Q: The target is a bacterial acetyltransferase of the GNAT family: MKIDEVTFEIDSGLDVADVLALYRSAGWWEEGDDESAIPDILAGSWAVCAVRSQGRLIGIGRVLSDGRSDAYIQDIVVLSEFRGQGLGAQLVCFLRDHCVRQGLRWIGLVAEPGTQDFYERLGFRPLVGFIPMRLKQEH

The starting binder is a nanobody, numbered sequentially along its chain: QVQLQESGGGLVQAGGSLRLSCAASGSIPDGDSMGWYRQAPGKQRELVAVIFLGLADYADSVKGRFTISRDNAKNTVYLQMDSLRPEDTAVYYCNALNFRDGISEYWGQGTQVTVSS

Backbone model:
Amino acid sequence: MKIDEVTFEIDSGLDVADVLALYRSAGWWEEGDDESAIPDILAGSWAVCAVRSQGRLIGIGRVLSDGRSDAYIQDIVVLSEFRGQGLGAQLVCFLRDHCVRQGLRWIGLVAEPGTQDFYERLGFRPLVGFIPMRLKQEH
Amino acid sequence: QVQLQESGGGLVQAGGSLRLSCAASGSIPDGDSMGWYRQAPGKQRELVAVIFLGLADYADSVKGRFTISRDNAKNTVYLQMDSLRPEDTAVYYCNALNFRDGISEYWGQGTQVTVSS
Repeated sequence: MKIDEVTFEIDSGLDVADVLALYRSAGWWEEGDDESAIPDILAGSWAVCAVRSQGRLIGIGRVLSDGRSDAYIQDIVVLSEFRGQGLGAQLVCFLRDHCVRQGLRWIGLVAEPGTQDFYERLGFRPLVGFIPMRLKQEH
Repeated sequence: QVQLQESGGGLVQAGGSLRLSCAASGSIPDGDSMGWYRQAPGKQRELVAVIFLGLADYADSVKGRFTISRDNAKNTVYLQMDSLRPEDTAVYYCNALNFRDGISEYWGQGTQVTVSS
């Protein structure tokens, strides 16, 4: 199948409503979450890659970093109707490449269950003996 | 270890075209990155184009005029340069990033492109 007009860009001009729609499609946005956080999330990211098809935002990924030491890839999402076409891998590679070419050579992420092989094919490996932890939240 | 060898540079008149080739000595997986940088005298080296997983990205100054492509069977990346301008004059370097076991970065020795007015 031929994917026409798909673009990958580091984009500072993302429409908040479009980003919110992506987060909702991923199940990352719950009733009662503060929508005003989206501009702050985008502004606080060292890089945000937008994936567009025919002007429509169909995917996003972002990097948290100080621009000098470590980089964390977060929030990789492609709309479900566009999945299975390699866009997720391209998005991760785009961000990985961007980080490395900008001098950020320690690039981490927390892979969701079942995605280890996907990331390993792109050069990521488990950090043996490390345990991801977060502050306990309310029930 | 990957060795990169550029070819296809030369002298061309403004508005003309050139095709650069970069042959790699070994297989570079499609998910690894290959690209072109250029450096004019007295300037910093700058990224021109990259390709990985069939995705190409370009510096703004060359969009619409340059095309990067890759032949995995030949382990070769190409840069088709059309509508050349005097400001495209530079040494062009082939680059590869390999991610199989850490980050490995490889450079060619460069090929001169000169665009005359």

How does it sit?

A: Mostly against a target helix. CDR2 covers the target's A89, Q90, C93 and F94, CDR1 hydrogen-bonds to its R96, D97 and R101, and CDR3 meets its R96, V100, R101 and R105. All structures and outcomes here come from comparing computed predictions, not from measurements.

Q: The first design has L to N at positions 55 and 97. L55 touches target F8, Q90 and F94, and L97 target V100 and R101. Does it gain or lose affinity against the parent sequence, meaning the best so far?

A: It is predicted to lose a great deal, and no reliable binding mode emerges. Polar amides probably suit these greasy patches poorly, though neither replacement can be blamed alone.

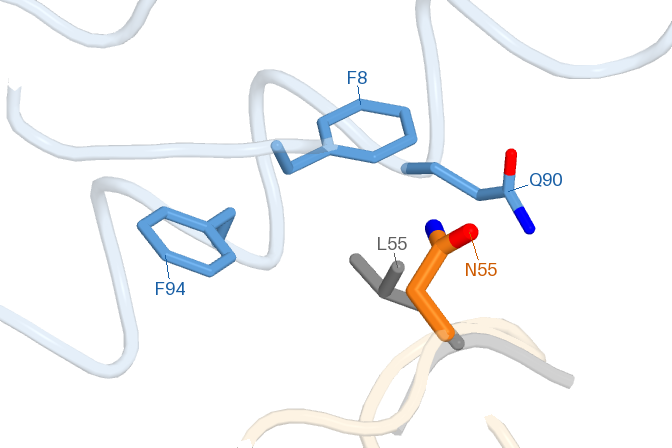
L to N at position 55, overlaid on the parent's pose, with the old side chain gray, the new one orange and target F8, Q90 and F94 blue. In every panel, a dashed line is a polar contact in that particular model; the discussion ignores those that don't recur across predictions.

Q: Binder R100 only grazes target R125. With R to S at position 100, does the design bind less well?

A: No, it is predicted to bind better, and becomes the parent sequence. The S100 backbone hydrogen-bonds to target R125. Removing a positive charge near that arginine may let the loop approach.

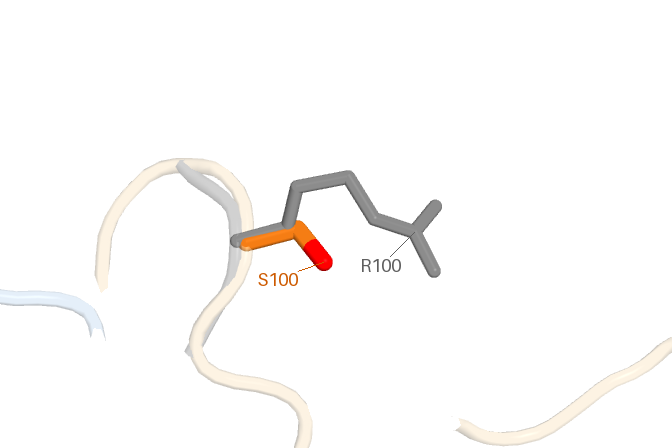
R to S at position 100, with no target residue close enough to draw.

Q: Would F to H at position 52 with L to F at 97 tighten or loosen the grip? F52 rests on target C93, F94 and D97, and L97 on target V100 and R101.

A: Loosen it greatly in the prediction, leaving no dependable pose. Histidine may be too polar, or phenylalanine too bulky.

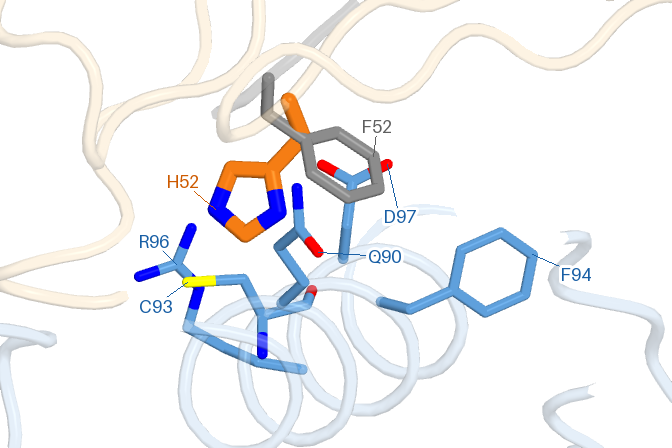
F to H at position 52, overlaid on the parent's pose, near target C93, F94 and D97.

Q: Take L to S at position 53, N to Q at 95, L to Q at 97 and I to E at 103. L53 touches target A89, Q90 and C93, while the others cover target V100, R101 and R105. Is affinity gained or lost?

A: Predicted affinity falls steeply, and the binder's placement is uncertain. Three hydrophobic contact residues turn polar together, which plausibly removes too much packing.

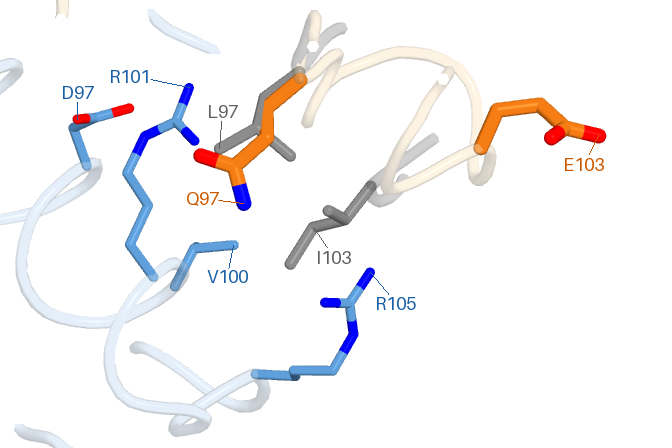
L to Q at position 97 and I to E at 103, overlaid on the parent's pose, near target V100, R101 and R105.

Q: Binder I103 lies against target V100 and R105. Does I to V at position 103 weaken binding?

A: No, predicted binding is about the same, so the parent sequence stays. The shorter valine keeps target V100 but loses R105, suggesting that this second contact adds little.

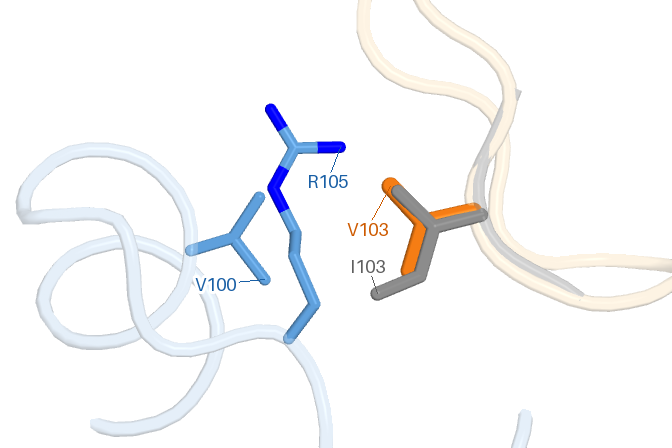
I to V at position 103, beside target V100 and R105.

Q: Would F to Y at position 52 with S to P at 100 tighten or loosen the hold? F52 covers target C93, F94 and D97, and S100 bonds to target R125.

A: The modelled hold is far looser. Both new residues keep those contacts, although binder D57 leaves target F94. The added hydroxyl or stiffer loop could be responsible, but the contacts hardly explain so large a loss.

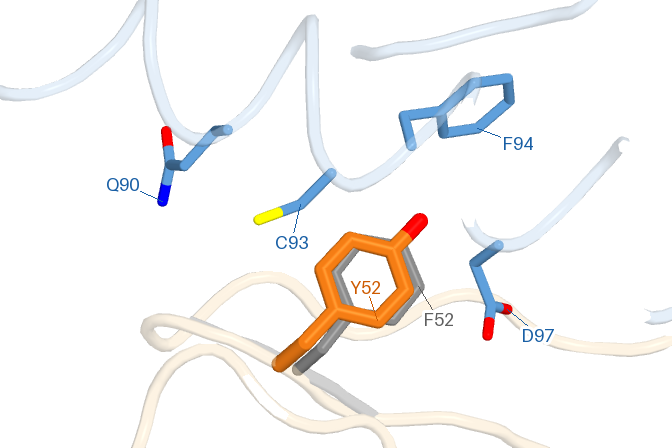
F to Y at position 52, beside target C93, F94 and D97.

Q: What about G to N at position 31 with F to M at 52? The G31 backbone bonds to target R96, and F52 meets target C93, F94 and D97. Gain or loss?

A: A predicted gain, and both replacements enter the parent sequence. N31 keeps its backbone bond and adds a hydrogen bond to the backbone of target R121. M52 touches target C93 and D97 but not F94. The extra bond or methionine's flexibility may help; their shares are unknown.

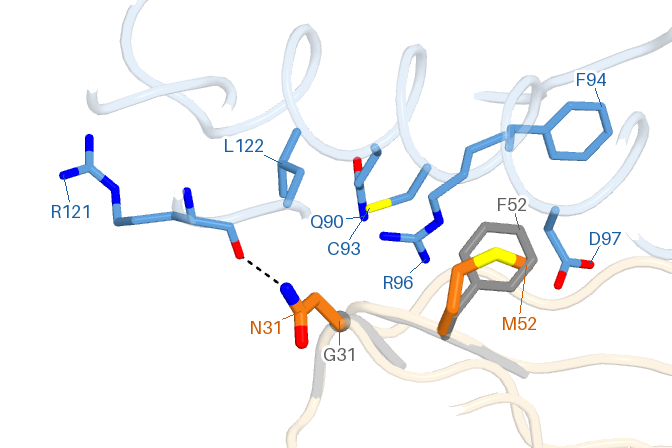
G to N at position 31 and F to M at 52, near target C93, R96, D97 and R121.

Q: Binder S33 hydrogen-bonds to target D97 and R101. Does the design with S to Q at position 33 bind less well?

A: Yes, by prediction. Q33 still bonds to target R101 but merely rests against D97. Binder Y37 and V50 lose target R101, and binder D57 loses target F94. The longer side chain probably crowds a closely fitted polar site.

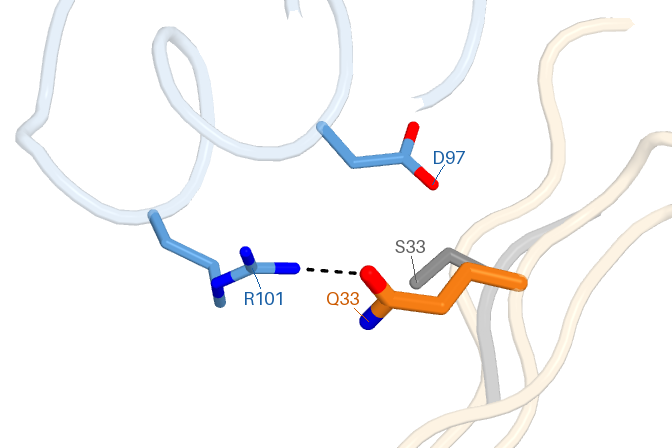
S to Q at position 33, beside target D97 and R101.

Q: Binder P29 has no consistent target contact. Would P to L at position 29 tighten or loosen the grip?

A: Neither, the prediction suggests, and the parent sequence stands. Leucine finds no stable contact either.

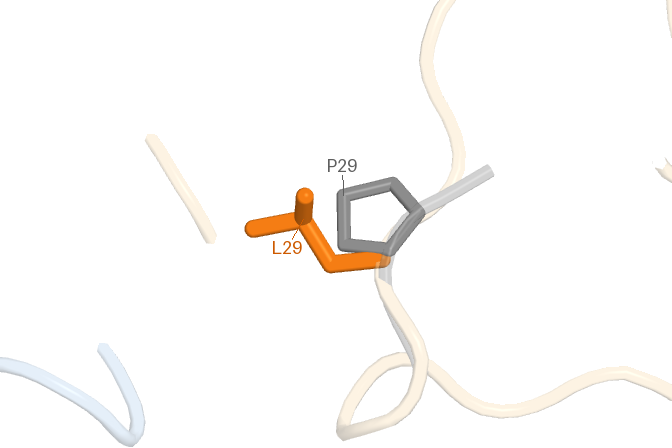
P to L at position 29, with no target residue close enough to draw.

Q: Does G to D at position 54 with L to I at 55 gain or lose affinity? G54 brushes target Q90, and L55 sits on target F8, Q90 and F94.

A: Computed affinity hardly moves, so neither is kept. D54 has no lasting contact, while I55 retains all three partners, apparently because it offers a similar hydrophobic surface.

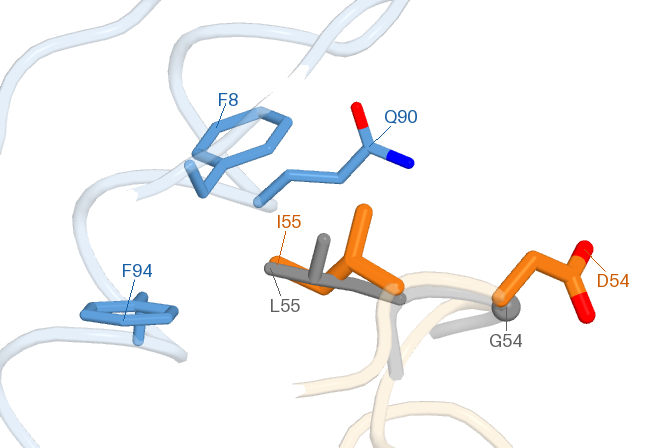
G to D at position 54 and L to I at 55, near target F8, Q90 and F94.

Q: Binder F99 presses against target R96 and V100. Is binding poorer with F to S at position 99?

A: Yes, it is predicted to be far poorer, with no trustworthy pose. Serine presumably cannot replace the ring's packing against the valine and the arginine's hydrocarbon stem.

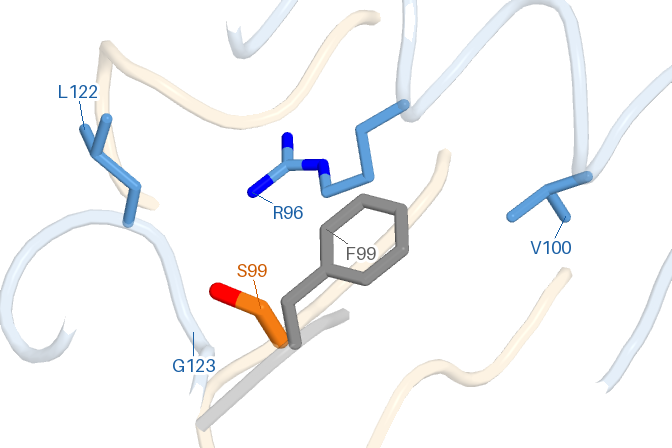
F to S at position 99, near target R96 and V100.

Q: Consider S to T at position 33, G to M at 35, V to F at 50 and L to V at 53. S33 bonds to target D97 and R101, G35 grazes that arginine, V50 leans on it, and L53 covers target A89, Q90 and C93. Tighter or looser?

A: Much looser, as modelled. T33 bonds only to target D97, M35 still just grazes target R101, F50 shifts to target F94, and V53 scarcely reaches target Q90. Binder G54 gains a backbone bond to target Q90, but binder Y37, M52 and D57 lose contacts. Disruption around target R101 and reduced CDR2 packing probably both contribute.

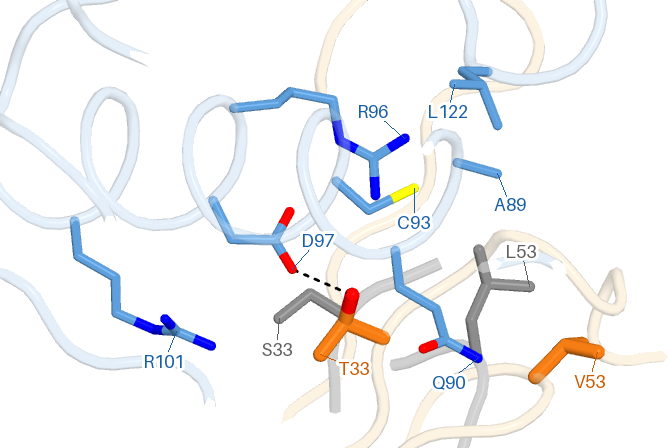
L to V at position 53 and S to T at 33, near target Q90, C93, D97 and R101.

Q: Next is L to Y at position 53, L to W at 97, F to L at 99 and I to N at 103. L53 meets target A89, Q90 and C93, and the others span target R96, V100, R101 and R105. Does affinity rise or fall?

A: It is expected to fall sharply, and no convincing complex forms. Larger rings may clash while the other replacements weaken packing, but the effects cannot be separated.

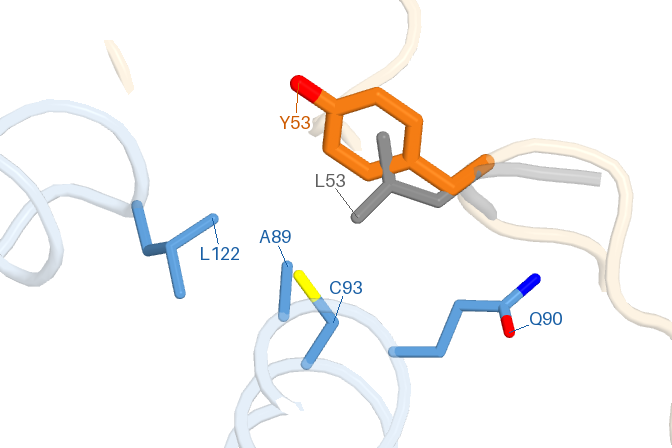
L to Y at position 53, overlaid on the parent's pose, near target A89, Q90 and C93.

Q: Does binding suffer with S to G at position 33, G to F at 35, N to A at 95 and I to V at 103? S33 bonds to target D97 and R101, N95 bonds to that arginine, G35 skims it, and I103 touches target V100 and R105.

A: Yes, severely in the prediction, with no settled pose. V103 alone is tolerated in an earlier parent sequence, so lost hydrogen bonds or crowding around target R101 are likelier causes.

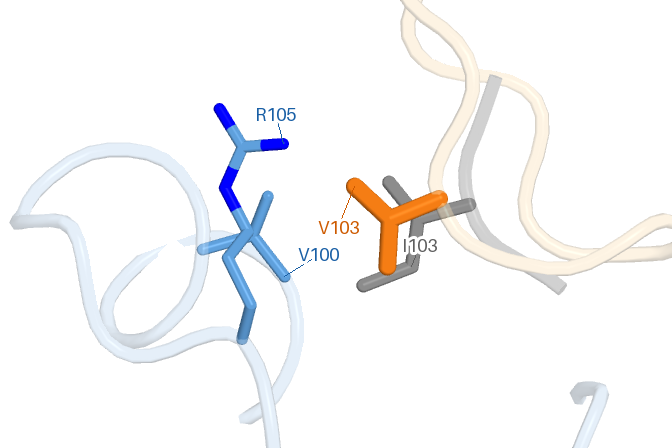
I to V at position 103, overlaid on the parent's pose, beside target V100 and R105.

Q: Would N to Q at position 31, D to V at 57, N to V at 98 and S to Q at 104 tighten or loosen the grip? N31 bonds to target R96 and R121, D57 touches target F94, and the other two lack steady contacts.

A: They are predicted to tighten it, and all four are carried forward. Q31 keeps both bonds and also reaches target L122. V57 stays on target F94, while V98 and Q104 remain unengaged. Glutamine's reach and a nonpolar neighbour for the target's ring may help, though neither is isolated.

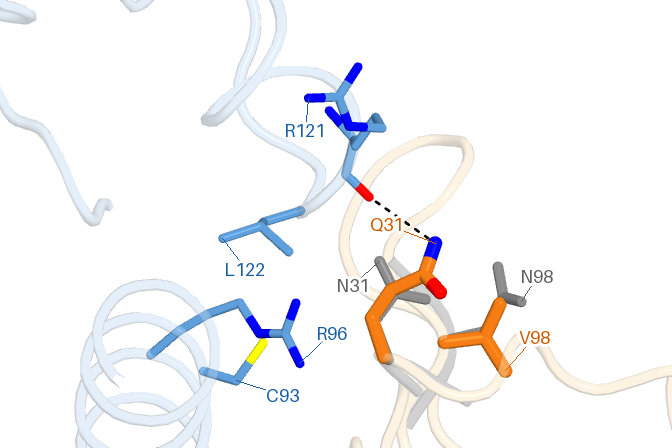
N to Q at position 31 and N to V at 98, with target R96, R121 and L122.

Q: Binder L55 contacts target F8, Q90 and F94. Does L to P at position 55 gain or lose affinity?

A: It loses heavily in the prediction, and the binder cannot be placed with confidence. Proline probably sacrifices packing and may distort CDR2.

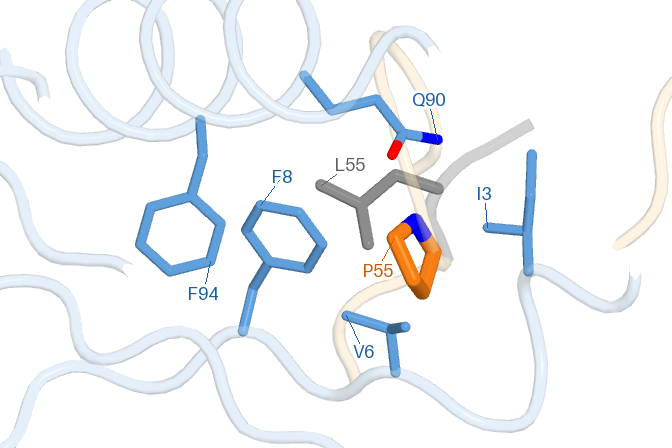
L to P at position 55, overlaid on the parent's pose, near target F8, Q90 and F94.

Q: Which design is best overall?

A: The one carrying Q31, M52, V57, V98, S100 and Q104. It is predicted to bind far better than the start, in a confident pose that also puts binder L47 against target R101 and binder K63 in a salt bridge with target E9.

Its sequence is: QVQLQESGGGLVQAGGSLRLSCAASGSIPDQDSMGWYRQAPGKQRELVAVIMLGLAVYADSVKGRFTISRDNAKNTVYLQMDSLRPEDTAVYYCNALVFSDGIQEYWGQGTQVTVSS

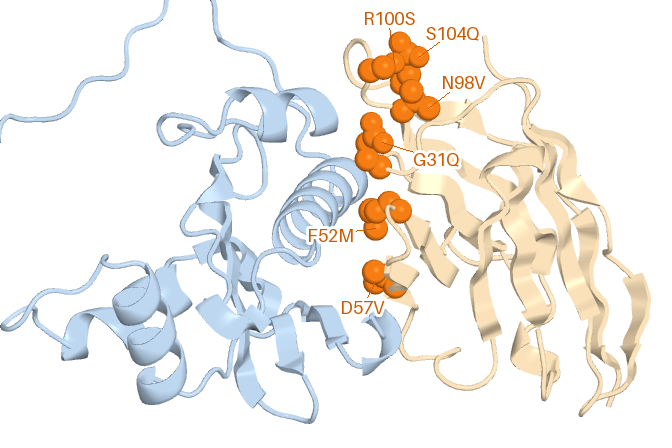
The whole final complex, with the target pale blue, the binder pale orange and side chains that differ from the start as orange spheres.

Q: What does this target want from a binder?

A: The predictions favor hydrophobic packing along its helix. Binder L53, M52, V57 and either L or I at 55 cover the region around target C93 and F94. Binder L97, F99 and either I or V at 103 cover target V100, with the clearest evidence for F99.

They also favor a small S33 bonding to target D97 and R101, supported by binder Y37 and N95, an amide at binder position 31 reaching the backbone of target R121, and serine over arginine at binder position 100.

They disfavor glutamine at binder position 33, proline at 55 and serine at 99. Making the hydrophobic contacts polar or much bulkier also looks costly, although that evidence comes mostly from combined replacements.